Designing a minibinder for CheY

The target is the chemotaxis protein CheY from Hyphomicrobiales: MPDELVTILYADDDEDILSVATLSLEMVGGFTVNTCRSGREAIEEARRLRPDLIMLDVMMPGMDGPTAMGKIKADPDLAGIPVILLTARVRGAEVGEYLTLGADGVIAKPFDPMRLSDEVRGIWARAKAGGPPADAP

The starting binder is an 88-residue miniprotein: SSKKKLKEKVEEAVDEIEENGEELDEETIEEIGEEVVDYILELLGGEDLDEDTKEELIKIFAKLFKKNGDWDEVAEKLLKFVKYIFKR

This is the structural model for those sequences.
């Protein structure tokens, strides 16, 4: 794998979650993180930034995470970027549905901020290697 | 408020270093970080963390301190982060 995970785009409408996730990913994980607050912004910022990874909260006003993911995956310029969905709903059927829709991974909220970066790195590495999508516990 | 008390604690620690003419080297920053992390845990009702997690929080503080010139923002971010550890 020649590629390296450096830049992450994270979309969530909750300011406190954005603050915690950004701190975790930057300070524990060493990533460069850009944030936005909606699915539409996520698509626009993904086009501008071409990040190595996109993380989307499932529940956002206006355009939700799965819808934004669908548009990202349909865009030939963005389709190769792995997408992780973050959700409070962790029932197996719902997680399976997100993976069927194309998510490269699913992370449950609340997440462990000391472990988030390792989970993200693992999901990204598996997606770039062509392995099966994974969810987090 | 807890945010106000934490901000005052950080400012006091920085002011003491400046008044004493001490350099902000890695050791001094980490000593402040340990004091700040301990104070956050006290503010949250005396919660406890294992040694490895506490050491990592001190490293996070040191990185934020070196990177950010806004002590109010550093204090608030760290408090939110530690609170989230216990919210799950």
């Amino acid at each position: 794998m020649p590629d390296e995970l450096v830049t992450i785009l994270y979309a969530d409408d909750d300011e406190d979650i954005l603050s915690v996730a950004t701190l975790s990913l930057e300070m524990v994980g060493g990533f460069t993180v850009n944030t936005c607050r909606s699915g539409r912004e996520a698509i626009e910022e993904a086009r501008r930034l071409r990040p190595d990874l996109i993380m989307l909260d499932v529940m956002m006003p206006g355009m939700d995470g799965p819808t934004a993911m669908g548009k990202i995956k349909a865009d030939p310029d963005l389709a190769g970027i792995p997408v992780i969905l973050l959700t409070a709903r962790v029932r197996g059927a719902e997680v399976g549905e997100y993976l069927t829709l194309g998510a490269d991974g699913v992370i449950a909220k609340p997440f462990d901020p000391m472990r988030l970066s390792d989970e993200v790195r693992g999901i990204w590495a598996r997606a770039k290697a062509g392995g099966p999508p994974a969810d987090a516990p | 408020s807890s945010k106000k008390k934490l901000k005052e604690k950080v400012e006091e620690a920085v002011d003491e270093i400046e008044e004493n003419g001490e350099e902000l080297d890695e050791e001094t920053i980490e000593e402040i970080g340990e004091e700040v992390v301990d104070y956050i845990l006290e503010l949250l009702g005396g919660e406890d963390l294992d040694e490895d997690t506490k050491e990592e929080l001190i490293k996070i503080f040191a990185k934020l301190f070196k990177k950010n010139g806004d002590w109010d923002e550093v204090a608030e971010k760290l408090l939110k982060f530690v609170k989230y550890i216990f919210k799950r």

All structures and binding changes described here are computed predictions, not laboratory measurements.

Is it worth changing the binder's Val10 to Ala, Ile17 to Asn and Glu34 to Arg, none of which keeps steady contact with CheY? Not for binding: no change is expected. The new side chains also stay off the target, and the starting design remains the reference, the best design so far.

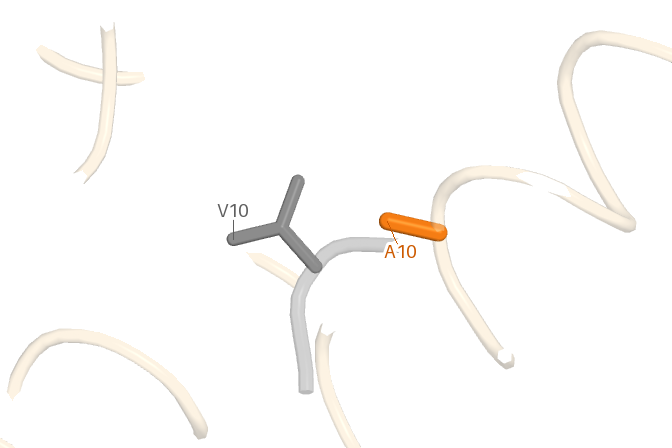
Val10 to Ala, with the old side chain gray and the new one orange; target residues, blue in these close-ups, are too distant to appear. Dashes in these pictures mark polar contacts in a single prediction; the text counts only contacts that most of the models share.

What's the verdict on Leu57 to Met, Ile60 to Val and Phe81 to Tyr? Leu57 grazes CheY's Met114, Ile60 lies against its Leu23, Met27, Val28 and Met114, and Phe81 against its Leu23, Ser24, Pro113 and Met114. Very unfavourable, with far weaker predicted binding. The variant cannot be placed reliably on the target. A shorter side chain at 60 and an added hydroxyl at 81 could each disturb this largely hydrophobic surface.

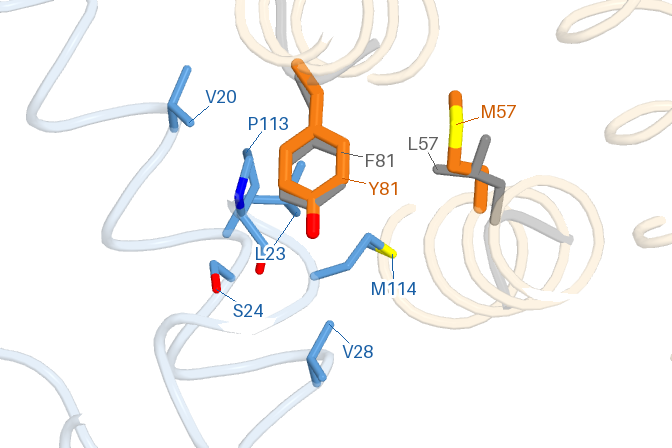
Phe81 to Tyr and Leu57 to Met, with target residues including Leu23, Pro113 and Met114.

Does a variant with Glu56 to Asp and Leu64 to Val outperform the reference, where Glu56 meets the target's Met114 and Leu64 its Leu23 and Met27? No, they are predicted to perform alike. Asp56 still reaches Met114, while Val64 keeps only Met27, suggesting that position 64 can do without Leu23.

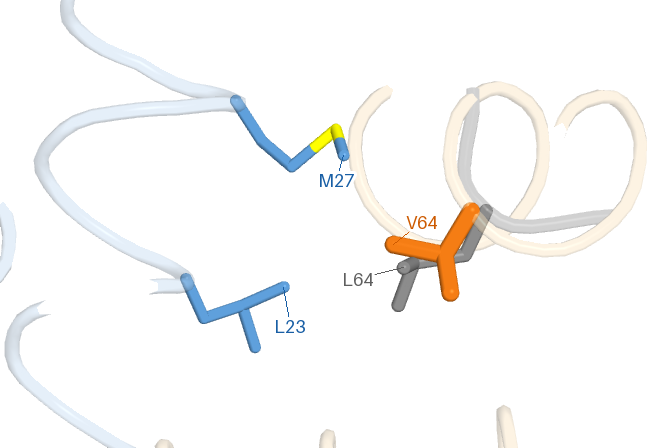
Leu64 to Val beside the target's Leu23 and Met27.

Are Ile85 to Phe and Arg88 to Gln worth making? Ile85 rests on CheY's Pro113 and Met114, while Arg88 touches its Pro110 and forms a salt bridge with its Asp112. Probably, yes: a gain in binding is predicted, and this variant becomes the reference. Phe85 keeps the same partners, and Gln88 gives up the salt bridge but lies along the target's Pro110, Phe111 and Asp112. A closer fit to this loop may outweigh the lost charge pair, though neither replacement can take sole credit.

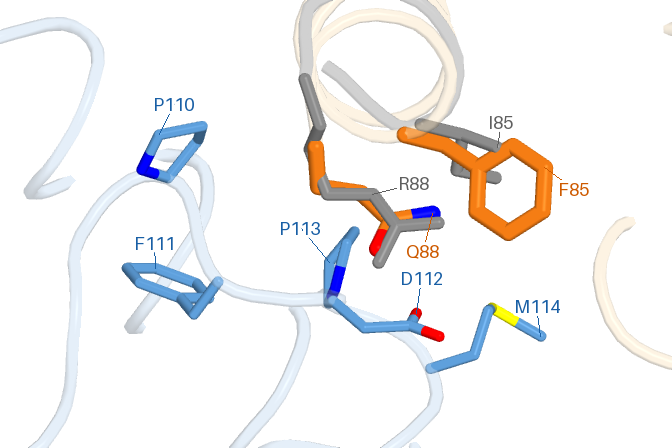
Arg88 to Gln and Ile85 to Phe along target residues Pro110 to Met114.

How do Ile60 to Val and Lys77 to Leu fare? Ile60 spans the hydrophobic patch around CheY's Met27, whereas Lys77 only brushes its Ser19 and Leu23. Unfavourably, with weaker binding predicted. Val60 retains Leu23 but loses Met27, Val28 and Met114, and Leu77 stays peripheral. Valine is just one carbon smaller than isoleucine, yet that seems enough to leave the patch poorly filled.

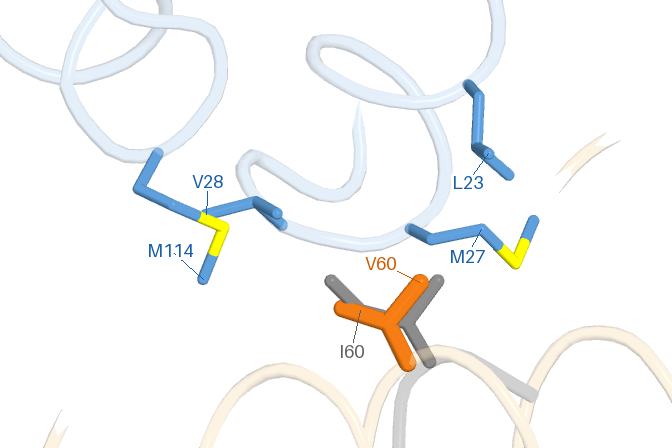
Ile60 to Val with the target's Leu23, Met27, Val28 and Met114.

Can Phe85 to His and Lys87 to Trp beat the reference, in which Phe85 covers the target's Pro113 and Met114 and Lys87 skims its Pro110? No, this variant is predicted to underperform badly. His85 hydrogen-bonds to CheY's Asp112 and keeps Pro113 but leaves Met114, while Trp87 hardly reaches Pro110. A polar bond is probably a poor exchange for hydrophobic cover on the methionine.

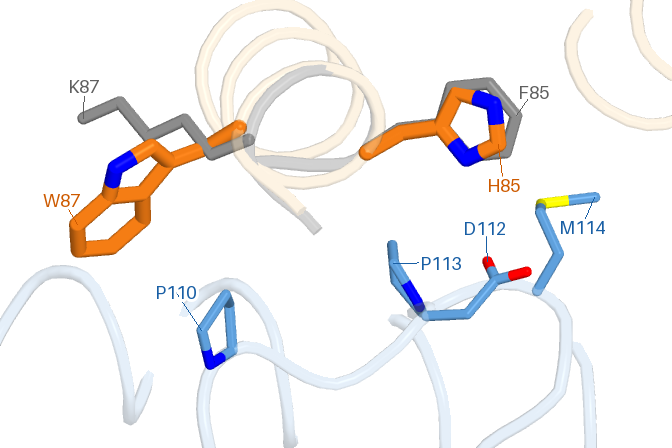
Phe85 to His and Lys87 to Trp near the target's Pro110, Asp112, Pro113 and Met114.

Would Ile60 to His and Lys63 to Phe pay off? Ile60 fills the hydrophobic patch, and Lys63 hydrogen-bonds to the backbone of CheY's Met27. Probably not; binding is predicted to fall sharply. No dependable bound arrangement emerges. Histidine puts a polar ring among greasy side chains and phenylalanine's side chain cannot make the hydrogen bond, so either could be responsible.

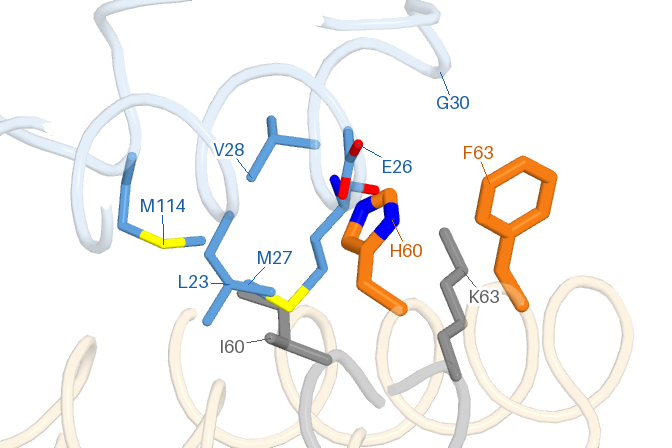
Ile60 to His and Lys63 to Phe, with target residues including Leu23, Met27 and Val28.

What's the verdict on Glu56 to Lys, Phe81 to Ile and Phe85 to Tyr? Both phenylalanines touch CheY's Pro113 and Met114, and Glu56 touches Met114 and, in this reference, forms a salt bridge with the target's Arg115. Unfavourable: modelled binding weakens. Lys56 cannot pair with arginine, Ile81 loses the target's Ser24 and Met114, and Tyr85 trades Met114 for Asp112. The binder's Lys80 also loses its salt bridge to CheY's Asp16, so the cost may be spread widely.

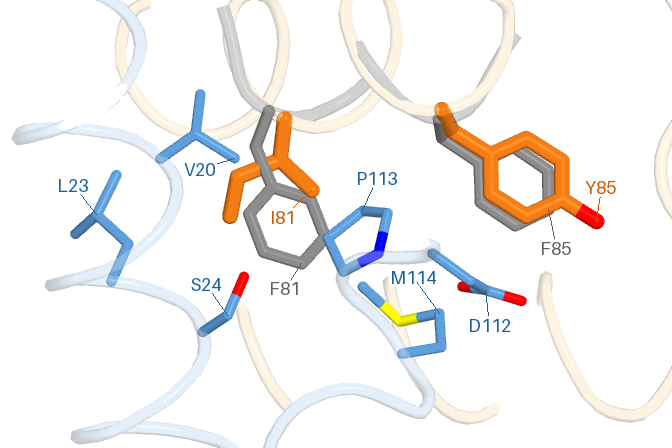
Phe81 to Ile and Phe85 to Tyr, with target residues including Leu23, Asp112, Pro113 and Met114.

Does replacing Lys3 with Leu and Leu79 with Phe, both without lasting target contacts, improve on the reference? No, predicted binding is about the same. Neither new residue engages CheY, so the extra hydrophobic surface apparently adds nothing to the interface.

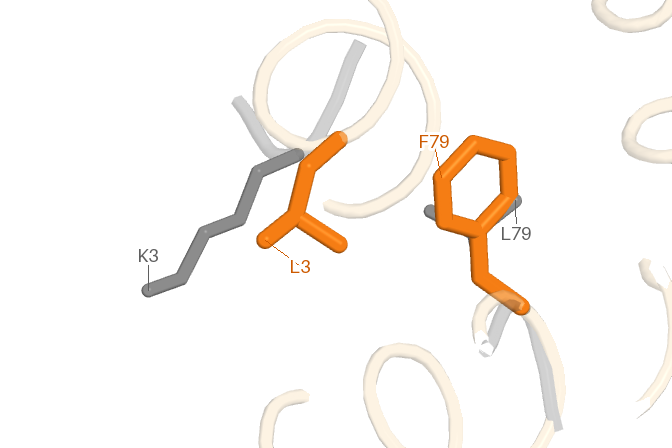
Lys3 to Leu and Leu79 to Phe, with no target residue near enough to draw.

Is there anything to gain from Ile60 to Arg and Gln88 to Asn? Ile60 sits in the patch around the target's Met27, and Gln88 follows its loop from Pro110 to Asp112. Probably not; a large loss of binding is predicted. The variant finds no convincing position on CheY. Burying a charge in the hydrophobic patch is the likelier problem, although the shorter Asn88 may contribute.

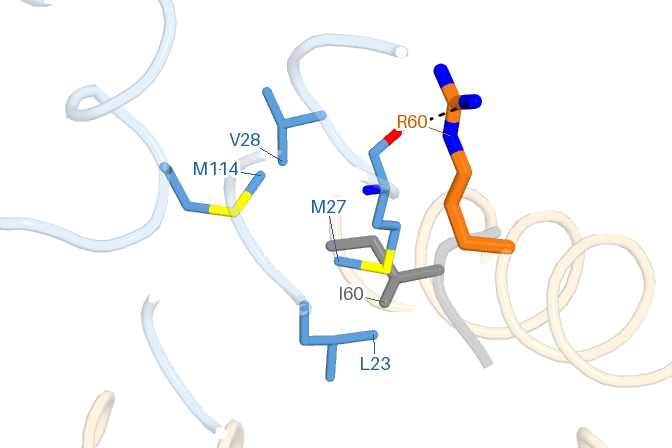
Ile60 to Arg with the target's Leu23, Met27, Val28 and Met114.

What about Phe81 to Leu and Gln88 to Leu? Phe81 connects the CheY helix bearing Leu23 and Ser24 with the loop bearing Pro113 and Met114, and Gln88 lies farther along that loop. Strongly unfavourable, with much weaker binding expected. Leu88 keeps the glutamine's partners, but Leu81 loses Ser24 and Met114, just as isoleucine did. This suggests that smaller aliphatic side chains cannot span what the ring does.

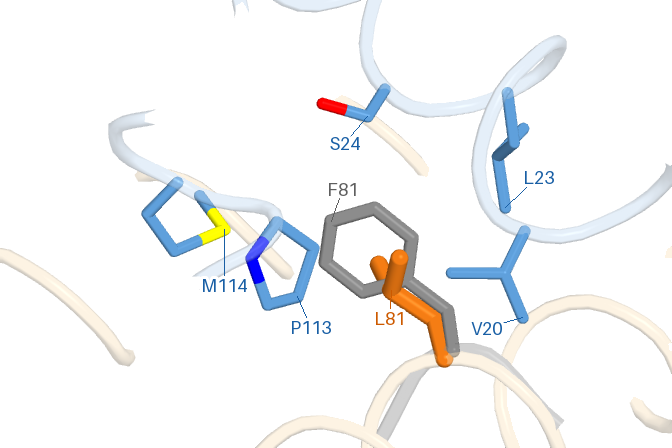
Phe81 to Leu with the target's Val20, Leu23, Ser24, Pro113 and Met114.

Does a variant with Leu64 to Ala, Asp70 to Asn and Phe85 to Leu outperform the reference? Leu64 contacts CheY's Leu23 and Met27, Asp70 has no steady partner there, and Phe85 covers its Pro113 and Met114. Yes, it is predicted to bind better, and it becomes the reference. Ala64 keeps only Met27, Asn70 stays off the target, and Leu85 holds both Pro113 and Met114. The binder's Gln88 leaves Pro110 and now hydrogen-bonds to the backbone of CheY's Phe111 and Asp112. The smaller side chains may let the binder settle closer, but their individual effects are unresolved.

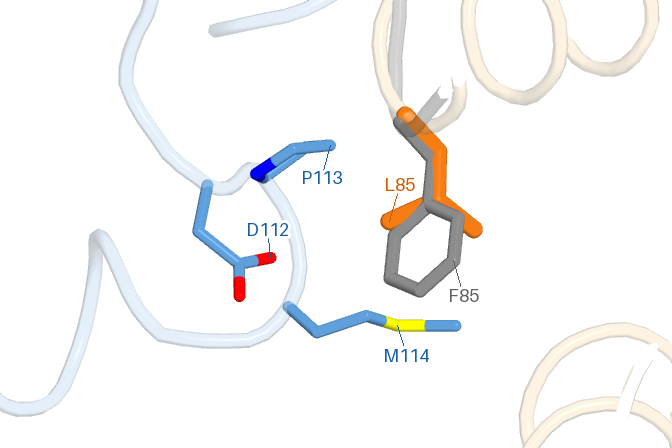
Phe85 to Leu beside the target's Asp112, Pro113 and Met114.

Are Leu78 to Tyr and Lys87 to Arg worthwhile, given that Leu78 grazes the target's Leu23 and Lys87 now rests on its Pro110? Probably not; binding is predicted to fall. Tyr78 remains marginal, Arg87 only skims Pro110, and the binder's Ile60 loses Leu23. A bulky ring at 78 may nudge the binder's helices out of place.

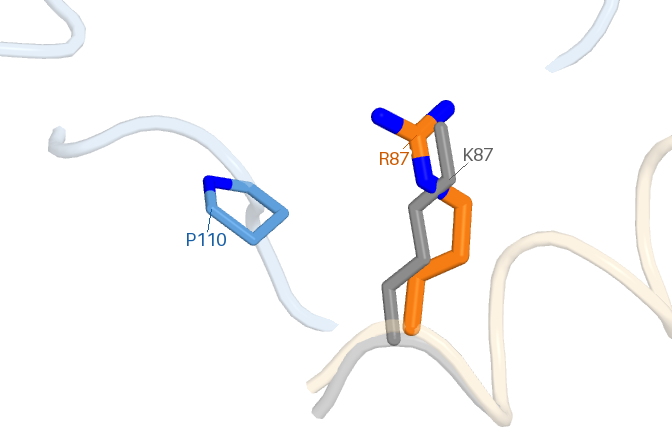
Lys87 to Arg next to the target's Pro110.

What's the verdict on Leu78 to Tyr together with Tyr84 to His and Leu85 to Glu? Leu78 is peripheral, Leu85 covers CheY's Pro113 and Met114, and Tyr84 nestles among its Val20, Pro110, Phe111 and Pro113, hydrogen-bonding to the Phe111 backbone. Very unfavourable: predicted binding drops steeply. The complex can no longer be modelled with confidence. Histidine probably lacks tyrosine's reach, and glutamate brings negative charge to a hydrophobic spot beside the target's Asp112.

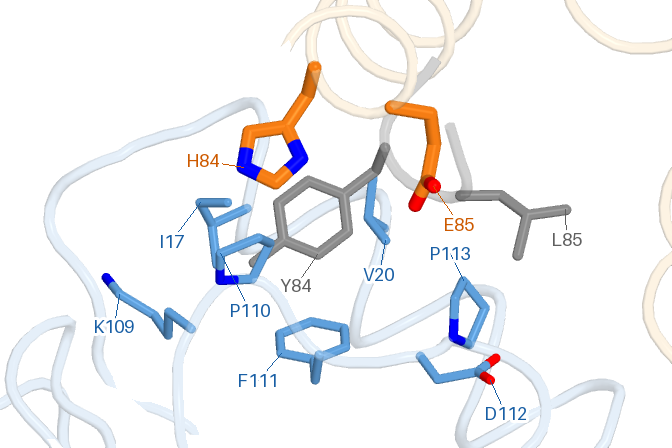
Tyr84 to His and Leu85 to Glu, with target residues including Val20, Phe111, Asp112 and Pro113.

Do Glu56 to Tyr and Leu78 to Phe beat the reference, where Glu56 touches the target's Met114 and Leu78 brushes its Leu23? No, the variant is expected to underperform. Tyr56 adds a contact with CheY's Val28, but Phe78 gains nothing and the binder's Ile60 again loses Leu23. That repeated loss casts suspicion on aromatic rings at 78, without proving them the cause.

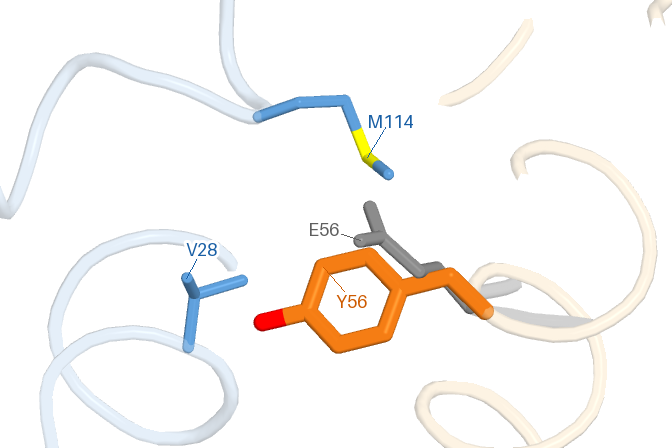
Glu56 to Tyr with the target's Val28 and Met114.

Is it worth changing Lys67 to His, Lys80 to His and Phe81 to Leu? The lysines form salt bridges with CheY's Glu26 and Asp16, respectively, and Phe81 bridges its helix and loop. Probably not; binding is predicted to fall a long way. No reliable placement is found. Mostly uncharged histidines would weaken both salt bridges, likely compounding the loss of the ring at 81.

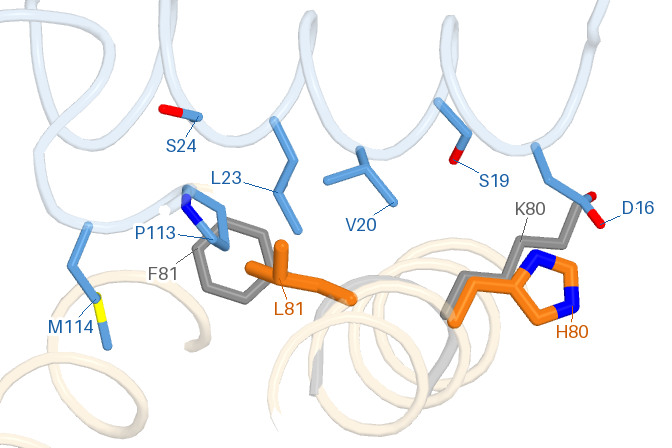
Phe81 to Leu and Lys80 to His, laid onto the earlier design's pose, with target residues including Asp16, Leu23 and Met114.

How do Glu31 to Lys and Lys87 to Leu fare, when Glu31 has no steady target contact and Lys87 leans on CheY's Pro110? Favourably: predicted binding improves, and both are kept. Lys31 stays off the target, and Leu87 retains Pro110. Leucine may suit proline's nonpolar ring better, but the contacts alone don't explain the gain, and the charge reversal at 31 could also matter.

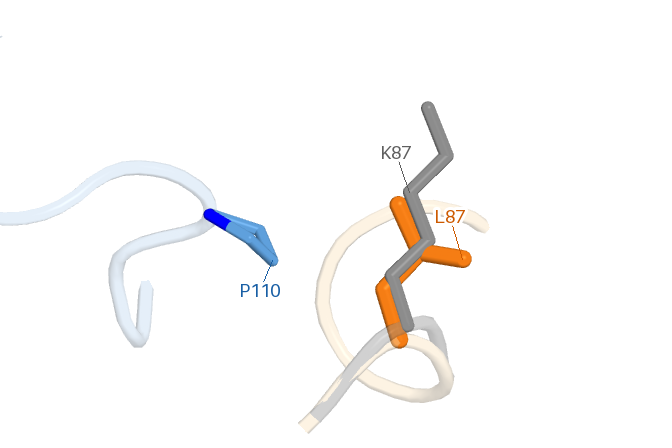
Lys87 to Leu next to the target's Pro110.

This last variant is the best overall, with a confidently modelled interface and far better predicted binding than the start. It carries Glu31 to Lys, Leu64 to Ala, Asp70 to Asn, Ile85 to Leu, Lys87 to Leu and Arg88 to Gln.

Its sequence is: SSKKKLKEKVEEAVDEIEENGEELDEETIEKIGEEVVDYILELLGGEDLDEDTKEELIKIFAKAFKKNGNWDEVAEKLLKFVKYLFLQ

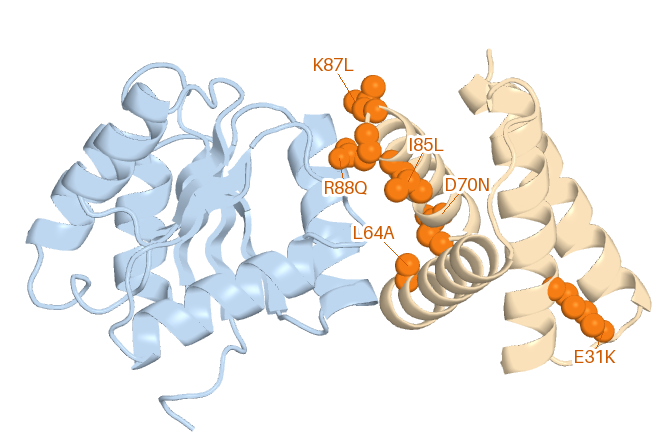
The final complex, with the target pale blue, the binder pale orange and side chains that differ from the start as orange spheres.

The predictions favor a binder whose third and fourth helices cover the hydrophobic surface running from CheY's Val20, Leu23, Met27 and Val28 to its Pro110–Met114 loop. On the binder, that means isoleucine at 60, phenylalanine at 81, tyrosine at 84 and a nonpolar residue at 85, such as leucine, that reaches both Pro113 and Met114. Around this core, the best design has Lys63 and Gln88 hydrogen-bonding to the target's backbone, Lys80 pairing with its Asp16 and Leu87 against its Pro110, while position 64 can be small.

The replacements to avoid, with the caveat that each came alongside others, are smaller, polar or charged residues at 60, aliphatic residues or tyrosine at 81, polar groups at 85 and aromatic rings at 78. The predictions give more reason to preserve snug hydrophobic cover, especially over CheY's Met114, than to trade it for a new polar contact.